Researcher: The target is a GrpB family protein from Actinomycetota: MGDISQTEPSEPVELIGGVEKRVIKVVPPDPAWSAKFAVERETIATALGVKAVRVDHIGSTSVPGLAAKPIIDIALSVGDVDREEDYLTDLITAGYQLRVREPGHRMVRTPDLGVHVHVCTAGSDWERRQLLFRDGLRYDESDRATYNSLKTQLAQRDWPDMNAYAAAKSPLITEITARAEKWAARSGWTV

The starting minibinder is: MEELRREVDEGKVFEDEFDLKMQEIVEYLNEQIRNPEVGAEDDADARDMLIKVRQAQWFLEEM

Predicted structure:
């Protein structure tokens, strides 16, 4: 018999609903992804009002022309991600379900599993990294094409482990990030 | 802890060698955070590194 449920979790990371096995399924770019994001942005903005400092489309579906898993990833920037009382009940009332709770990050998602909302603190390094990578790929046609080719190539394999899939992408992600940083410095890009 | 802190500060969380061991690193950091023998500075350091490693994991998964 395990511990009583009222015992505080000893894990700093909480995965609500436990481990899930998902097949990695990269699909061709879908022009409808931006419209799906816009619907979710409106839902979040209505639920949170001014507590939503910004709501951004992130991840591969946020880059036009890029193949991606058909999951809409959203960055929701709030004043302090660890102050759940400022946003979590309102998001749940709006129909999202808490999936991940950990220091510095929450993730809620839609019941159909097609939308992931990542809650972060406005001004955080994570917020910047997501938006810089997105905007760098939106800007740089060559990097976008190279990354799209790699993802399409890797999608032809079965990947039972997301860590192995991530490791296969990391060298190119590092190169693209370095070019995006140089672009940001010379262009004056900011979050 | 010192070697891991250096790797995190140098941005190595996005190198493929680091990515292959990320789950072990997360487990190591969780153990440090749970351990009552770890002092307050080391606990705070482990929590900060866990945040950064987890953020890297999420970024790689979403992109």
């Amino acid at each position: 018999m395990g511990d009583i449920s009222q015992t505080e979790p000893s894990e700093p990371v909480e995965l609500i609903g436990g481990v899930e096995k998902r097949v990695i399924k990269v699909v061709p770019p879908d022009p409808a992804w931006s419209a799906k994001f816009a619907v979710e942005r409106e839902t979040i903005a209505t639920a949170l009002g001014v507590k939503a400092v910004r709501v951004d489309h992130i991840g591969s579906t946020s880059v036009p022309g890029l193949a991606a898993k058909p999951i809409i990833d959203i960055a929701l920037s709030v004043g302090d991600v660890d102050r759940e009382e400022d946003y979590l009940t309102d998001l749940i009332t709006a129909g999202y379900q808490l999936r991940v709770r950990e220091p510095g990050h929450r993730m809620v998602r839609t019941p159909d599993l097609g939308v992931h909302v990542h809650v972060c603190t406005a001004g955080s390094d994570w917020e910047r990294r997501q938006l810089l990578f997105r905007d760098g790929l939106r800007y740089d046609e060559s990097d976008r094409a190279t990354y799209n080719s790699l993802k399409t190539q890797l999608a032809q394999r079965d990947w039972p482990d997301m860590n192995a899939y991530a490791a296969a992408k990391s060298p190119l992600i590092t190169e693209i990030t370095a070019r995006a940083e140089k672009w940001a410095a010379r262009s004056g890009w900011t979050v | 802890m010192e070697e891991l802190r250096r790797e995190v500060d140098e941005g190595k969380v996005f190198e493929d060698e680091f990515d292959l061991k990320m789950q072990e690193i997360v487990e190591y950091l969780n153990e440090q955070i749970r351990n009552p023998e770890v002092g307050a500075e080391d606990d705070a350091d482990a929590r900060d590194m866990l945040i950064k490693v987890r953020q890297a994991q999420w970024f790689l998964e979403e992109m």

Where do they meet?

Modeller: The binder's second and third helices and adjoining loops face a site spanning the target's N-terminal loop, several strands, and the helices around F133 and A167. All structures and binding effects here are computed, not measured.

Researcher: Does F59V undermine what the starting design does well?

Modeller: Yes, predicted binding falls sharply. In the third helix, F59 rests against target R129, Q130 and F133, while the valine mutant cannot be placed reliably. Valine probably lacks the reach to cover that patch.

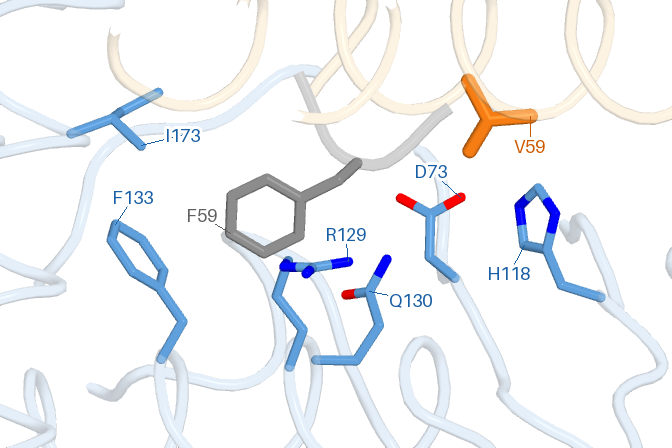
F59V overlaid on the earlier pose, with the old side chain gray, the new orange, and target residues including R129, Q130 and F133 blue. These views use one predicted model apiece and draw its polar contacts as dashes; the text counts only contacts that most of the models share.

Researcher: How would binding shift with L20Y?

Modeller: It is predicted to hardly shift, so leucine stays. Both side chains reach from the second helix to target A167, and the ring apparently adds little.

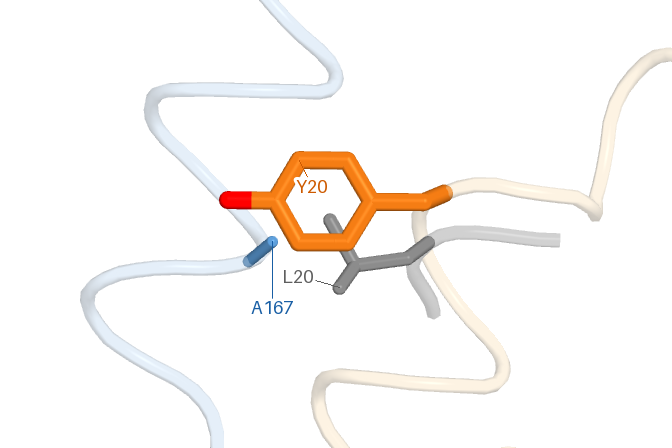
L20Y beside target A167.

Researcher: Give me a call on Q57S: keep, cut, or indifferent?

Modeller: Cut; modelled binding worsens greatly. Q57, in the third helix, only grazes target N163, yet the serine mutant has no dependable pose. The contacts don't explain so large a loss.

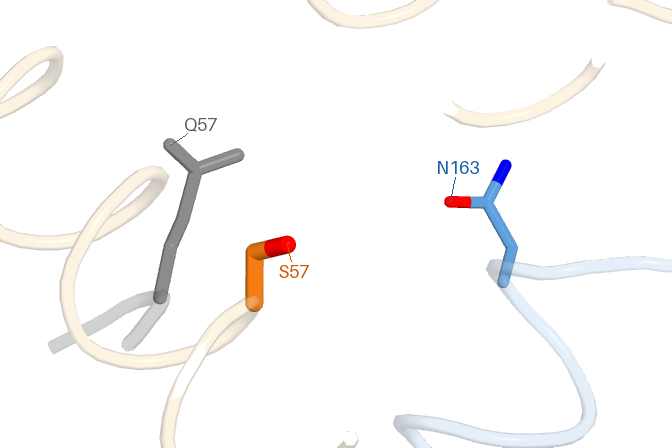
Q57S near target N163.

Researcher: Rate I33V as positive, negative, or null for affinity.

Modeller: Negative, by prediction. Both residues touch target P12 from the second helix, but valine is a carbon smaller and may fit the proline ring less snugly.

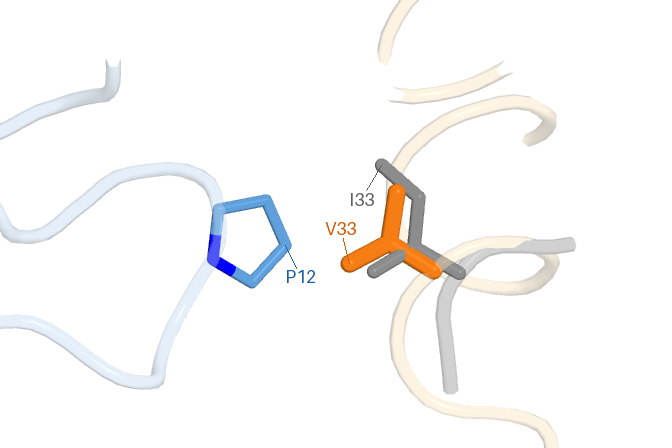
I33V beside target P12.

Researcher: Explain briefly how R54W changes binding.

Modeller: It severely erodes predicted binding. R54, in the third helix, lies against target V13 and forms a salt bridge with target E102. The mutant's placement is uncertain, plausibly because a bulky, neutral ring cannot replace that charge pairing.

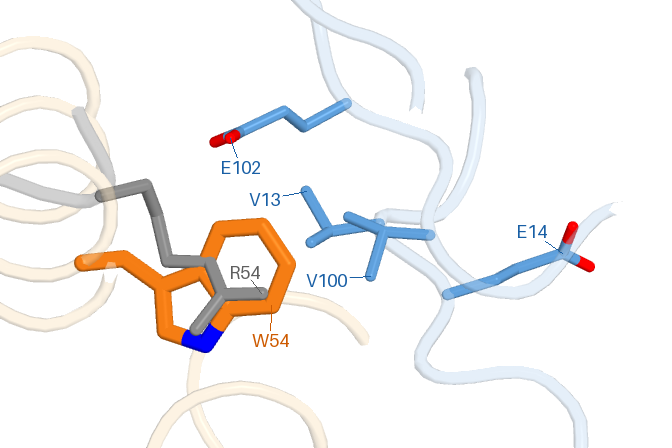
R54W with target V13, V100 and E102.

Researcher: Tell me plainly whether I33D helps or harms.

Modeller: It harms predicted binding badly. Isoleucine covered target P12, whereas aspartate yields no convincing complex. Together with the milder valine loss, this suggests the position needs nonpolar bulk.

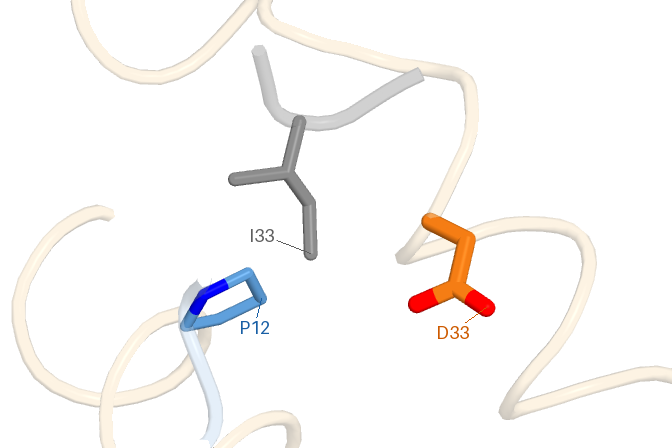
I33D overlaid on the earlier pose beside target P12.

Researcher: Does R54Q+Q57L undermine the running best?

Modeller: Yes, expected binding drops steeply, with no trustworthy pose. Glutamine cannot keep the salt bridge to target E102, and leucine removes a polar group near target N163. Both positions were sensitive alone, so either could be responsible.

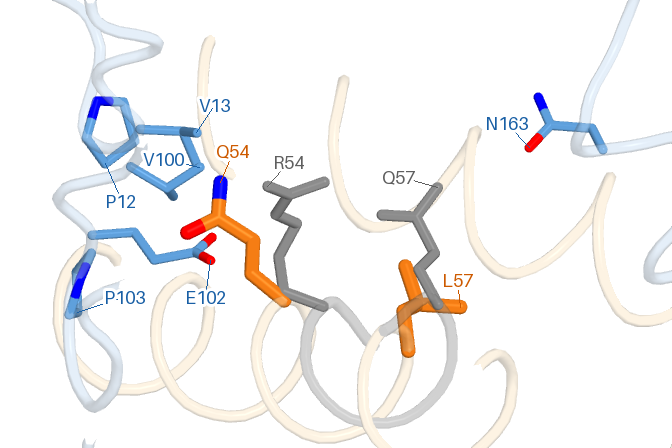
R54Q+Q57L overlaid on the earlier pose near target V13, E102 and N163.

Researcher: How would binding shift with F59A+E62K?

Modeller: It is predicted to weaken greatly, leaving the new contacts uncertain. Alanine removes the ring lying against target R129, Q130 and F133. Further along the third helix, lysine replaces a glutamate that hydrogen-bonds to target H118 but sits near negatively charged target D73. Given F59V, losing the ring might suffice, so lysine's own effect is unknown.

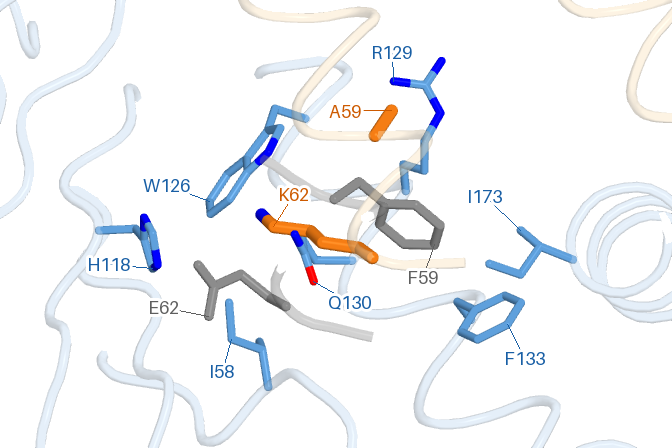
F59A+E62K overlaid on the earlier pose near target H118, R129, Q130 and F133.

Researcher: Keep, cut, or indifferent on Q55Y?

Modeller: Indifferent; computed binding is flat. Tyrosine preserves this third-helix contact with target W126 and adds a hydrogen bond to the backbone of target G104, without evident benefit. The start remains the running best.

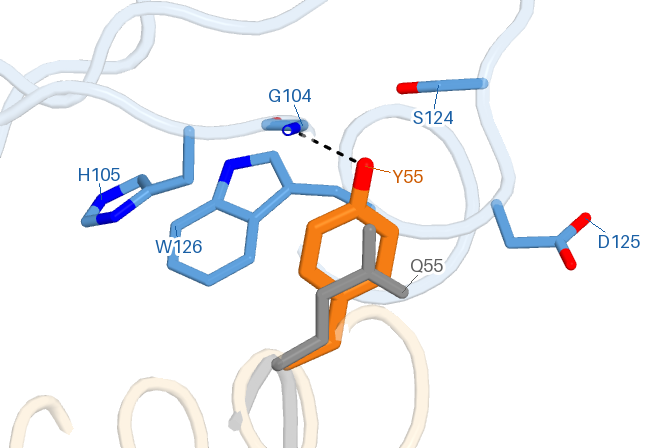
Q55Y with target G104 and W126.

Researcher: Rate D19V for affinity.

Modeller: Strongly positive in the predictions, and it becomes the running best. In the second helix, aspartate touched target A167 and hydrogen-bonded to target S170. Valine gives up that bond and nestles against target A166 and A167, while binder L20 gains target A164. These alanines probably suit a nonpolar neighbour better than a charge that must shed water. The gain comes despite binder F14 losing its backbone hydrogen bond to target T174.

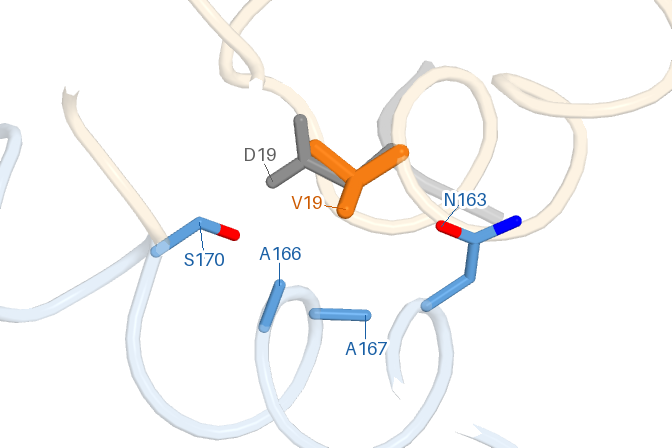
D19V with target A166, A167 and S170.

Researcher: How does N30L+M63D change binding?

Modeller: It erodes modelled binding heavily, and no reliable arrangement emerges. N30, in the second helix, touched target P12. The terminal M63 lay against target G59 and F133, its backbone hydrogen-bonding to target S60, Y147 and K151. Aspartate may suit that spot poorly, but the two mutations' effects cannot be separated.

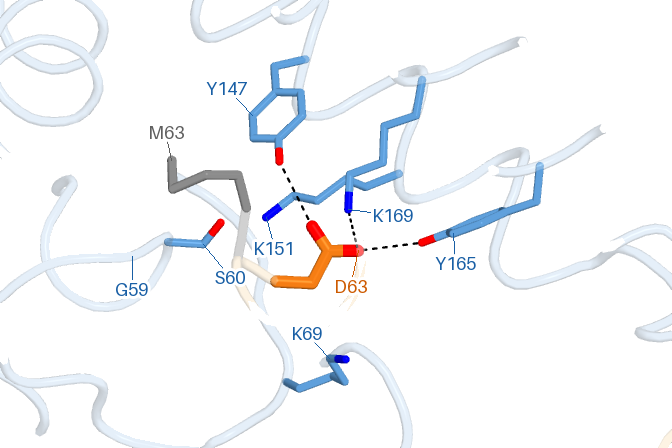
M63D with target G59, S60, Y147 and K151.

Researcher: Does F14S+Q23L help or harm?

Modeller: It harms predicted binding greatly, leaving the pose unresolved. Loop residue F14 leaned on target R129, with a backbone hydrogen bond to target S170, while Q23 in the second helix only brushed target N163. Losing the aromatic ring could matter, though neither mutation appears alone.

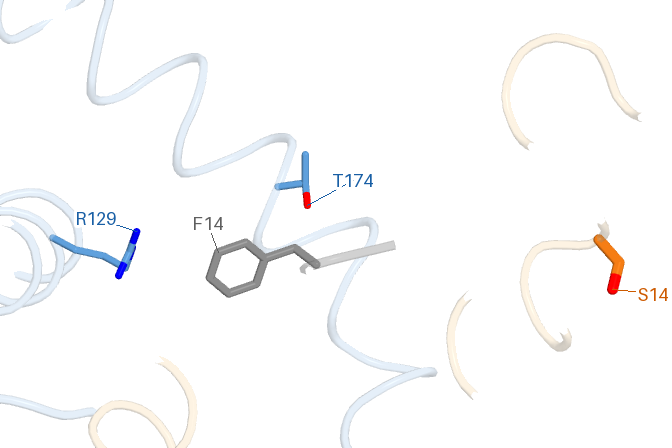
F14S overlaid on the earlier pose near target R129 and T174.

Researcher: Does E62I undermine what the running best does well?

Modeller: No, it builds on it, improving predicted binding, and is carried forward with D19V. Glutamate hydrogen-bonded to target S60, H118 and Q130, but put its charge beside target D73. Isoleucine loses those bonds and fits against target I58, D73, H118 and W126. Binder L60 also gains target I173, while binder R34 loses target P12. Relieved repulsion and nonpolar packing probably outweigh the lost bonds.

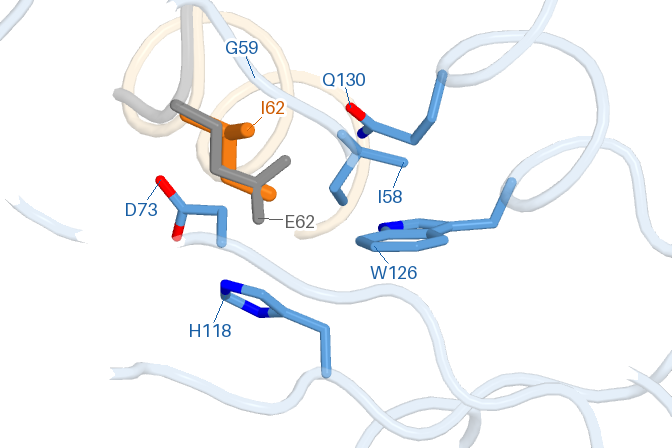
E62I among target I58, D73, H118 and W126.

Researcher: How would binding shift with M63W?

Modeller: It is expected to stay about level, so methionine remains. Tryptophan keeps the contacts with target G59 and F133, reaches others including target I58, R134 and L137, and hydrogen-bonds to target Q130. However, binder R54 loses packing against target E102, W58 its hydrogen bond to target H105, and L60 its contact with target S170. The gains and losses may cancel.

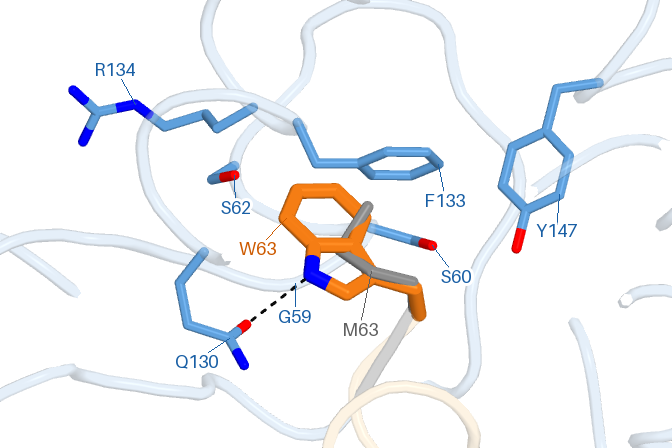
M63W with target G59, Q130, F133 and R134.

Researcher: Your call on D16P+Q23D: keep, cut, or indifferent?

Modeller: Keep; predicted binding improves. Position 16 trades target A167 for target P171, and proline may be comfortable this early in the second helix. D23 hydrogen-bonds to target N163, which glutamine only skimmed. Binder Q57 now bonds to that asparagine too, and binder L50 gains target V13. Neither mutation can take the credit alone.

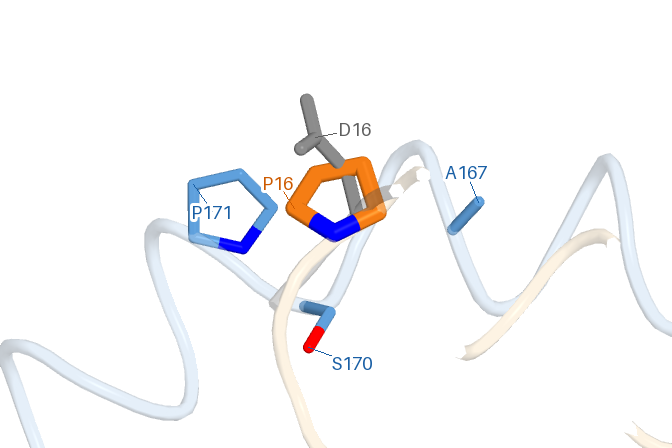
D16P with target A167, S170 and P171.

Researcher: Which design ranks highest overall?

Modeller: D16P+D19V+Q23D+E62I, predicted to bind far better than the start: MEELRREVDEGKVFEPEFVLKMDEIVEYLNEQIRNPEVGAEDDADARDMLIKVRQAQWFLEIM

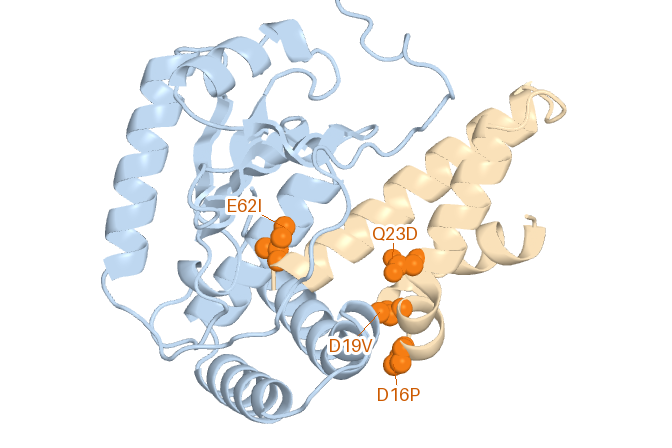
The whole final complex, with the target pale blue, the binder pale orange, and side chains that differ from the start as orange spheres.

Researcher: What does this target want from a binder?

Modeller: The predictions favor well-fitted nonpolar side chains: phenylalanine at 59 against target R129, Q130 and F133, isoleucine at 33 on target P12, valine at 19 on target A166 and A167, and isoleucine at 62 near target I58 and W126. Among polar residues, they favor arginine at 54 opposite target E102 and glutamine at 57 beside target N163.

Binder P16 and D23 are supported only as a pair, and the case for retaining F14, N30 and a nonpolar residue at 63 rests largely on double mutants. Binder W58, L60 and E61 also sit in the modelled interface, but no mutant tests them.

The predictions argue against acidic residues at 19, 33 and 62, smaller side chains at 33, 57 and 59, and losing the positive charge at 54. Larger aromatics at 20, 55 and 63 are tolerated without a computed gain, so extra contacts alone are no reason to keep a mutation.